# Editing a minibinder against ferritin

The starting design is a 67-residue minibinder whose two helices lie across the helices and loops of ferritin, an iron-storage protein.

Target sequence: MLSQKLLDALNDQFNYELLSAHYYIAMAAYCADQDLDGFANFFMVQAEEERFHAMKFYNYINEVDGRANLEGISTPKNDFESITDVFQNALSHENSVTKRIYNLMDIAQDEREHATISFLRWFVDEQIEEEASMKTIIKKLERLGNDNHGLFVLDQELGQRVFTPPTN

Starting design: DDPAEISADLRALFRRFEAEEQAFQEAFEANRDYYFGGNSEAARRLIEAEWRILDSFFEEFYRIRNR

The binder's first helix sets Phe14 against a nonpolar patch around target Ile25, and Phe24 and Phe28 against target Leu70 in a loop. Its second helix brings Ile47, Trp51, Phe58 and Phe61 onto the target's helices. All structures here are modelled, and computation rather than measurement decides whether an edit strengthens binding, weakens it or leaves it alone.

1. What follows from Arg11Lys and Trp51Phe? Binder Arg11 touches target Asp33 and forms a salt bridge with Asp35, while Trp51 covers target Phe14, Arg51, Ala54 and Met55. Computed binding goes up, and this mutant becomes the working design. Lysine keeps the bridge, and phenylalanine keeps the packing but loses a backbone hydrogen bond. The smaller ring may fit more easily, though neither edit is tested alone.

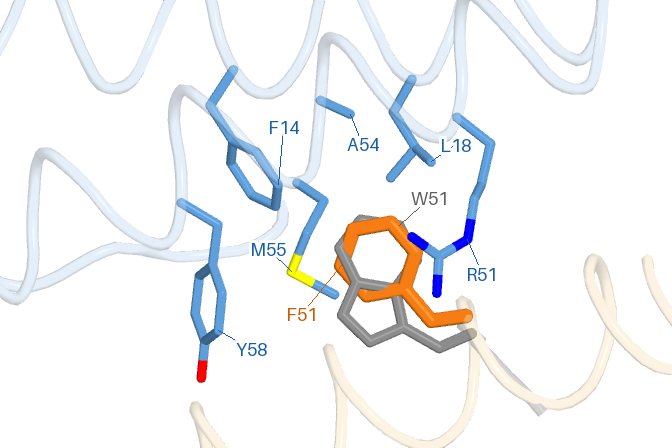
Trp51Phe by target Phe14, Arg51 and Met55, with the old side chain gray, the new orange and target residues blue. Here and below, any dashes link polar atoms that lie close in one sampled model; the text follows the consensus of the predictions, so the two can differ.

2. How do Lys11Arg, Phe17Tyr and Glu50Asp fare? Lys11 pairs with target Asp35, Phe17 touches target Ile25, and Glu50 meets target Leu18 and hydrogen-bonds to His22. The mutant is predicted to bind worse. Arginine keeps the pairing and tyrosine bonds to target His22, but the shorter aspartate hardly reaches its partners, a possible cause.

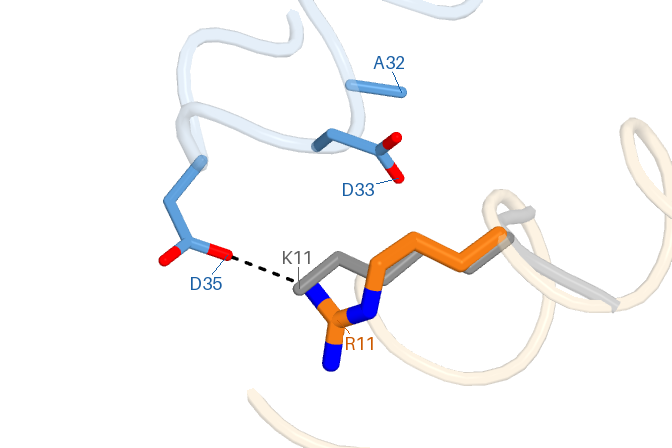
Lys11Arg by target Asp33 and Asp35.

3. What about Ile47Pro and Phe61Leu in the second helix? Ile47 lies against target Phe14, Tyr58 and loop residues Ala68 to Leu70, and Phe61 against target Ala40, Asn41 and Met44. The pair is expected to hurt. Proline loses the loop contacts, and leucine retains only Met44. Reduced packing and proline's strain on a helix could both contribute.

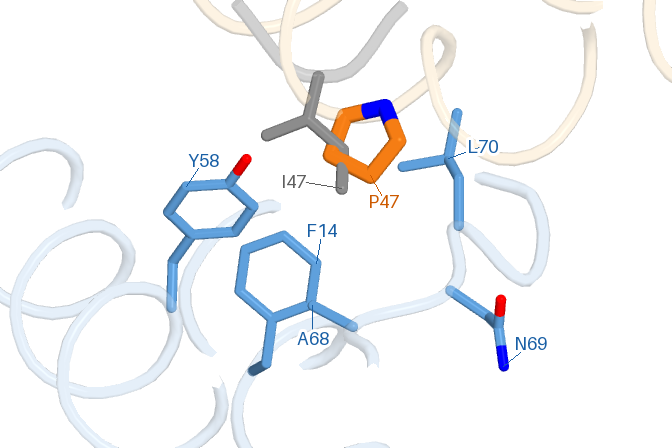
Ile47Pro by target Phe14, Tyr58 and Leu70.

4. What do Leu54Ala, Asp55Phe and Phe58Glu do? Leu54 touches target Arg51, Asp55 pairs with its charge, and Phe58 sits among target Ile25, Met44, Ala47, Glu48 and Arg51. Computed binding goes down sharply. Ala54 still touches that arginine, while Phe55 trades its bridge for contact with target Met55. Glu58 bridges to the arginine but approaches target Glu48, so repulsion probably compounds the lost aromatic packing.

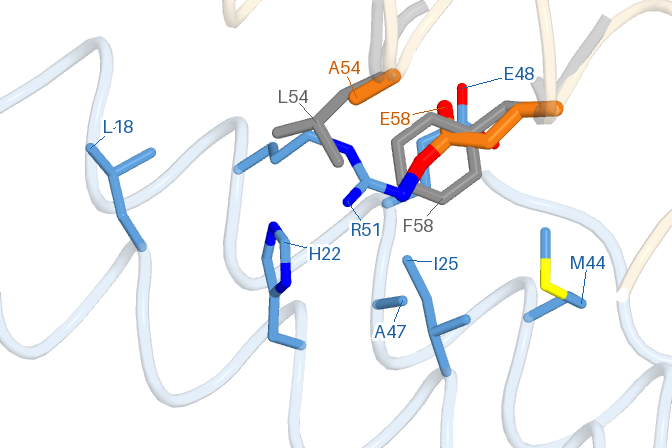
Phe58Glu and Leu54Ala by target Met44, Glu48 and Arg51.

5. How does the first helix take Phe14Ile, Phe24His and Arg32Ser? Binder Phe14 spans target Ile25, Ala28, Ala29, Ala32 and Met44. Phe24 touches target Leu70, and Arg32 hydrogen-bonds to target Glu71's backbone. The edits are expected to hurt. Isoleucine reaches only Ala29, histidine grazes Leu70 and serine has no lasting partner, so any of them might be responsible.

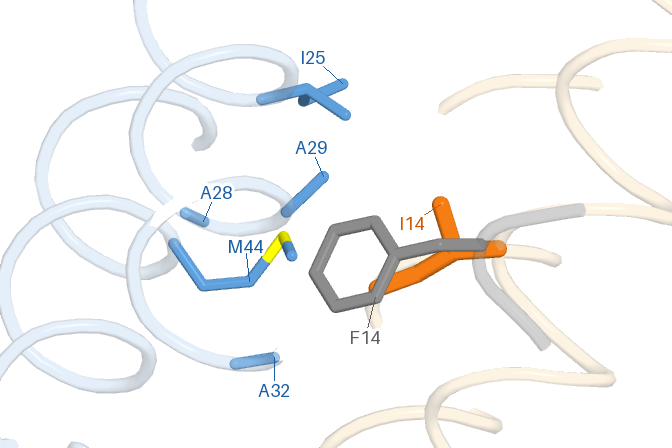
Phe14Ile by target Ile25, Ala29 and Met44.

6. What if Phe14Arg, on that nonpolar patch, comes with Gln25Thr, where glutamine hydrogen-bonds to target Ile73's backbone? The mutant is predicted to bind worse. Arginine touches only target Ala29, threonine makes no stable contact, and binder Lys11 loses its bridge. A charged group probably suits the alanine-rich patch poorly.

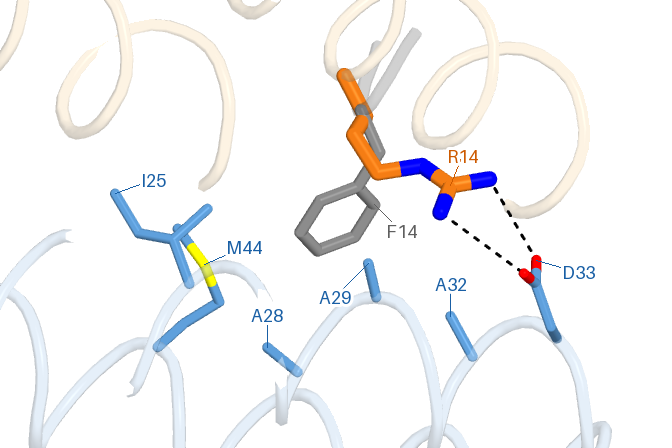
Phe14Arg by target Ile25, Ala29 and Asp33.

7. Where do Ser7His, Phe36Gln and Phe57Val lead? Ser7 hydrogen-bonds to target Asp35, Phe36 touches target Asn69, and Phe57 touches target Ile25 and Met44. The edits are expected to help, and all enter the working design. Histidine rests against target Asp35 and bonds to Asp37, glutamine bonds to target Glu71 and Leu70's backbone, and valine keeps Met44. The binder's loop also gains backbone bonds to target Arg67. A better polar match to the target loop is plausible, though no edit is isolated.

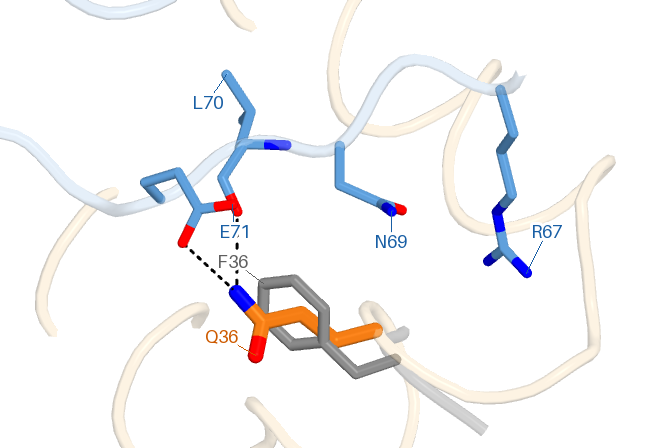
Phe36Gln by target Asn69, Leu70 and Glu71.

8. What comes of Phe14Val, Tyr35Phe and Arg65Gln? Binder Phe14 covers its patch, Tyr35's backbone bonds to target Arg67, and Arg65 bonds to target Asn41 and Gly159. Computed binding goes down. Phe35 keeps the backbone bond, and Gln65 bonds to target Asp37's backbone instead. Valine touches only target Ala29 and seems too small for the patch.

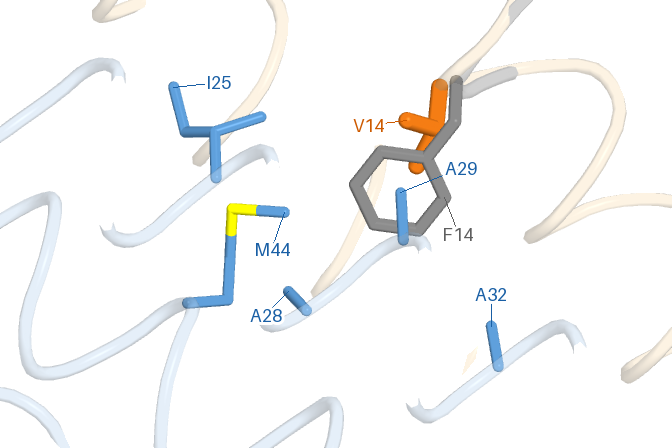
Phe14Val by target Ile25, Ala29 and Ala32.

9. How about Phe17Leu and Arg65Lys? Phe17 leans on target His22 and Ile25, while Arg65 holds target Asn41 and Gly159. The mutant is predicted to bind worse. Leucine only brushes Ile25, and lysine keeps the hydrogen bond to Gly159 but not to Asn41. Both the ring's reach and arginine's branched tip may matter.

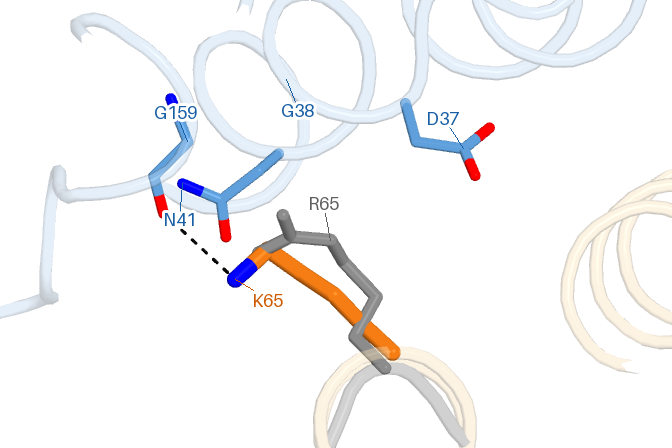
Arg65Lys by target Asn41 and Gly159.

10. What happens with Phe14Lys and Phe24Val, which replace the rings on the nonpolar patch and target Leu70? They are expected to hurt. Lysine finds a hydrogen bond to target Asn78 but keeps only Ala29 of the patch, and valine scarcely reaches Leu70. The new bond apparently cannot repay the lost packing.

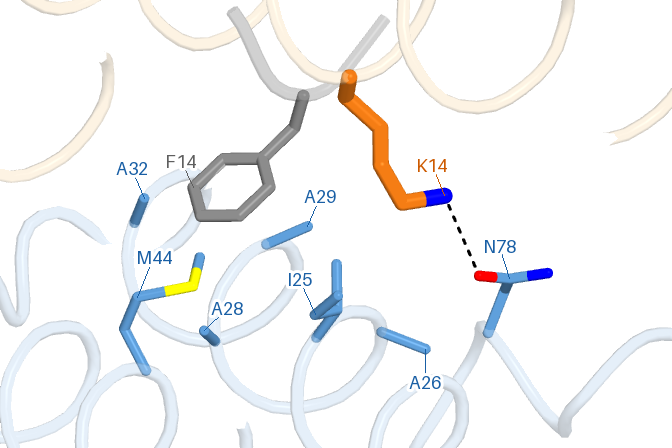
Phe14Lys by target Ala29 and Asn78.

11. What is the effect of Leu10Met, Leu54Asp and Arg65Asp? Leu10 touches target Asp37, Leu54 touches target His22 and Arg51, and Arg65 bonds to target Asn41 and Gly159. Computed binding goes down steeply. The binder cannot be placed reliably, so contacts offer no explanation. Burying a charge at binder position 54 and adding an acid near target Asp37 are possible costs.

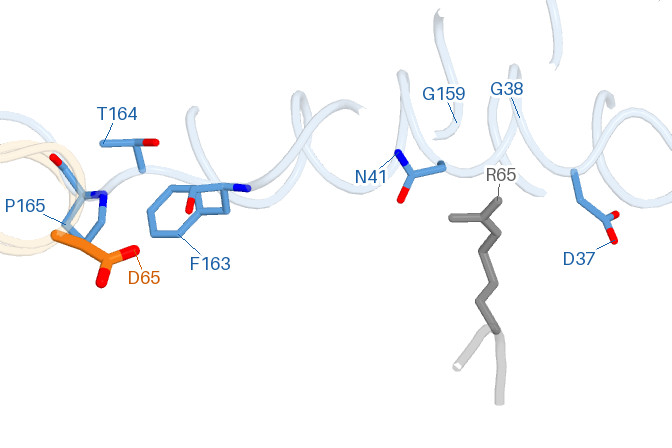
Arg65Asp, overlaid on the working design's pose, by target Asp37, Asn41 and Gly159.

12. How do His7Asn and Val57Leu compare? His7 contacts target Asp35 and Asp37, and Val57 contacts target Met44. Computed binding is about the same, and the working design stays. Asparagine largely leaves the aspartates, leucine adds target Ile25, and binder Arg65 bridges to target Asp37. These shifts may cancel, or simply matter little.

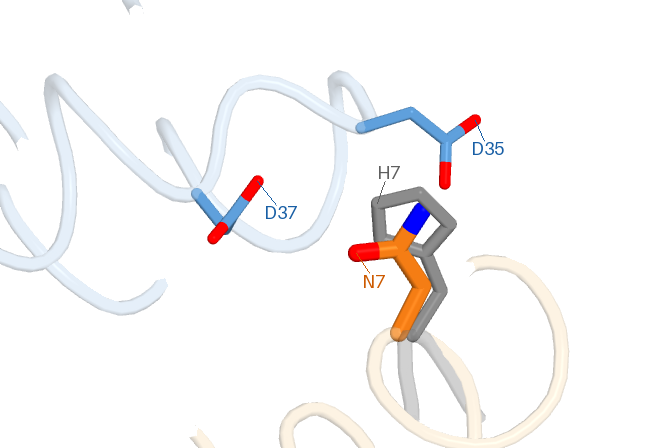
His7Asn by target Asp35 and Asp37.

13. What of Arg32Asn, Glu48Ala and Phe58Tyr? Arg32 bonds to target Glu71's backbone, binder Glu48 grazes target Tyr58, and Phe58 fills the site around target Ala47. The mutant is predicted to bind worse. Asparagine and alanine lack stable partners, and tyrosine keeps only target Met44 and Glu48. Its hydroxyl may fit poorly, though the binder's loop also loses bonds to target Arg67.

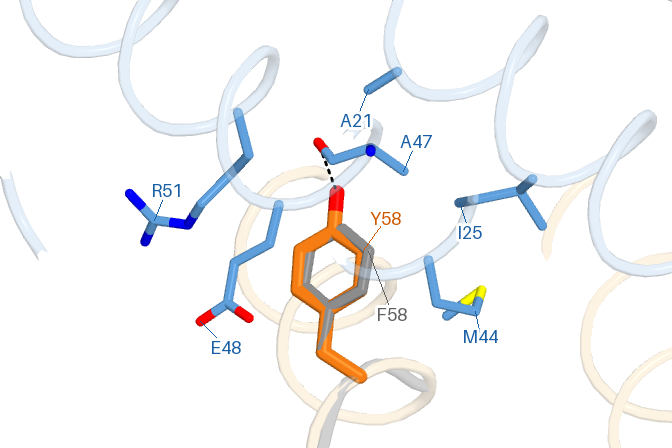
Phe58Tyr by target Met44, Ala47 and Glu48.

14. What do His7Asn, Asn39Ser and Ala43Ser bring? His7 meets target Asp35 and Asp37, Asn39's backbone bonds to target Arg67, and Ala43 skims the target loop. Predicted binding holds roughly level, and the edits are not kept. Asn7 makes little contact, Ser39 preserves the backbone bond, and Ser43 bonds to target Ala68 and Asn69. Such bonds may merely replace bonds to water.

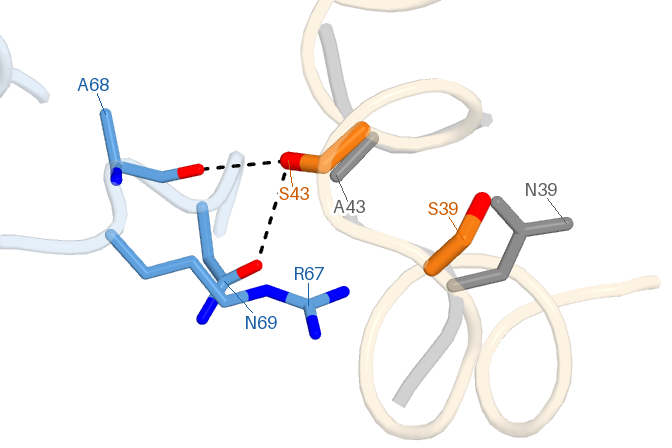
Ala43Ser and Asn39Ser by target Arg67, Ala68 and Asn69.

15. What results from Phe14Gln on the nonpolar patch and Glu21Gln, where glutamate rests on target His22? Computed binding goes down. Gln21 keeps that contact, whereas Gln14 touches only target Ala29 and binder Lys11 loses its bridge. Uncovering the patch is the likelier cause.

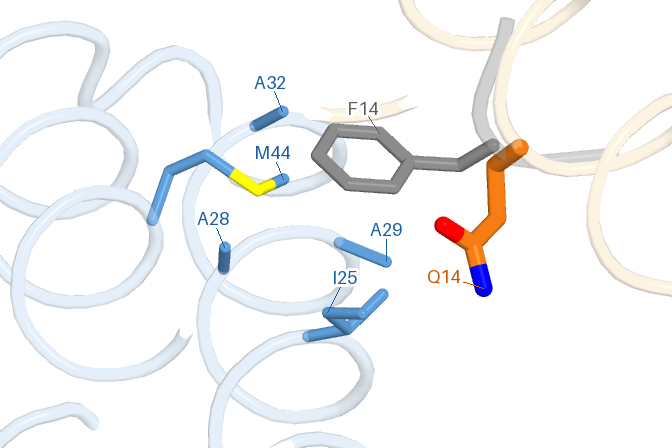
Phe14Gln by target Ile25, Ala29 and Met44.

16. How do His7Arg, Glu21Met and Leu46Ile play out? His7 contacts target Asp35 and Asp37, Glu21 target His22, and Leu46 target Leu70. Computed binding is essentially unchanged, so the working design stands. Arginine forms a salt bridge with Asp35, while methionine and isoleucine keep the old partners, suggesting some latitude at these positions.

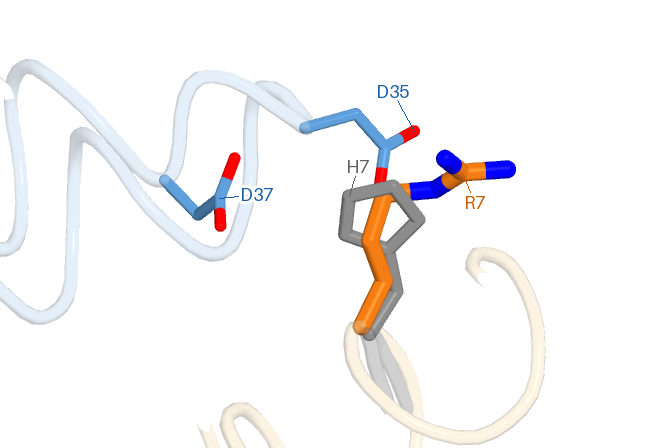
His7Arg by target Asp35 and Asp37.

17. What about Phe14Pro, Glu21Phe and Phe61Gln? Binder Phe14 covers its patch, Glu21 meets target His22, and Phe61 lies on target Ala40, Asn41 and Met44. The mutant is predicted to bind far worse. Phe21 adds target Ile73, Gln61 bonds to Asn41 but leaves Ala40, and proline keeps only target Ala29. Proline likely distorts the helix as well as vacating the patch.

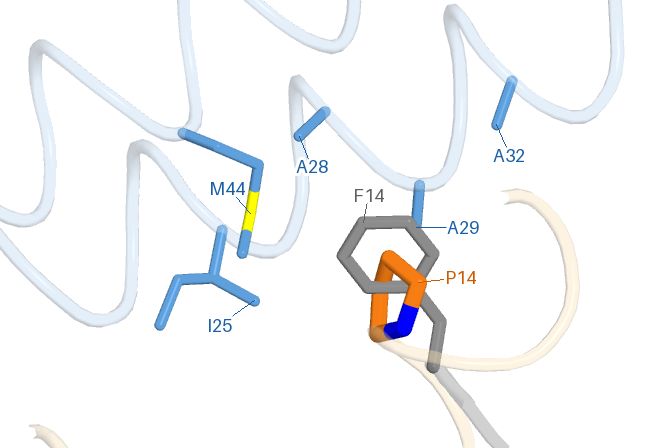
Phe14Pro by target Ile25, Ala29 and Ala32.

18. What follows from Phe24Tyr, Phe28Arg and Glu29Pro? Both rings touch target Leu70, and Phe28 also covers target Glu71 and Gly72, which Glu29 just brushes. The edits are expected to hurt. Tyrosine keeps its contact, arginine trades packing for a bond to Leu70's backbone, and proline has no steady partner. Binder Gln25 and Arg32 also release the loop, perhaps because proline disturbs their helix.

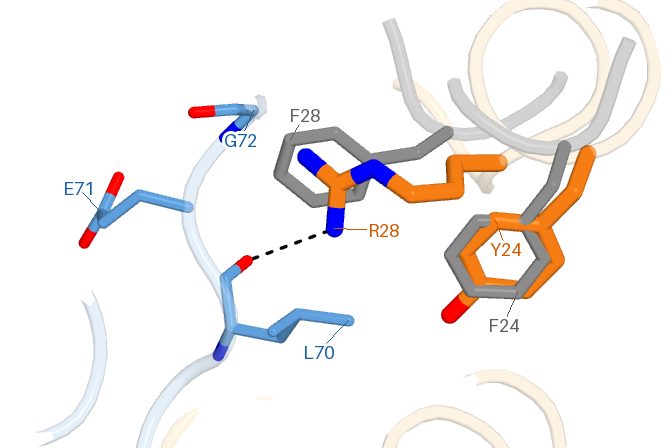
Phe28Arg and Phe24Tyr by target Leu70, Glu71 and Gly72.

The best design overall is mutant 7, which carries Ser7His, Arg11Lys, Phe36Gln, Trp51Phe and Phe57Val and is predicted to bind better than the start.

Final design: DDPAEIHADLKALFRRFEAEEQAFQEAFEANRDYYQGGNSEAARRLIEAEFRILDSVFEEFYRIRNR

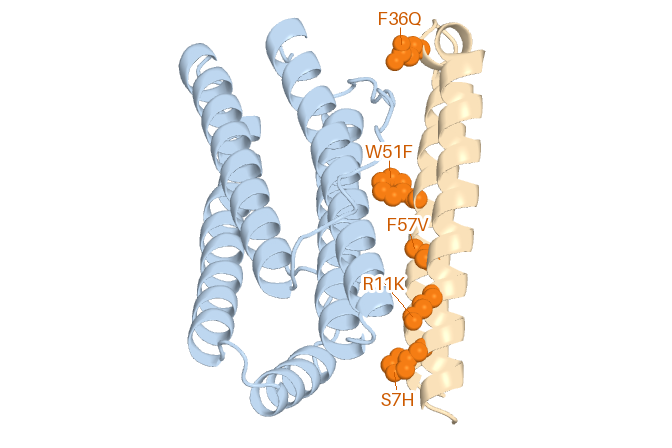
The final complex, with the target pale blue, the binder pale orange and side chains that differ from the start as orange spheres.

The predictions favor a nonpolar, largely aromatic interface with polar edges, although grouped edits leave individual contributions uncertain. The strongest case is binder Phe14, since every replacement uncovers the patch around target Ile25 and accompanies weaker computed binding. They also favor phenylalanine at binder positions 17, 51, 58 and 61, nonpolar Ile47 and Leu54, and rings at 24 and 28 against target Leu70.

At the edges, they favor binder Lys11 beside target Asp35, and side chains long enough to hydrogen-bond, as in binder Gln25, Arg32, Gln36, Glu50 and Arg65. Binder positions 7, 21, 46 and 57 appear more tolerant. The predictions argue against prolines within the helices, small or polar replacements for the central rings, and acids at binder positions 54, 58 and 65.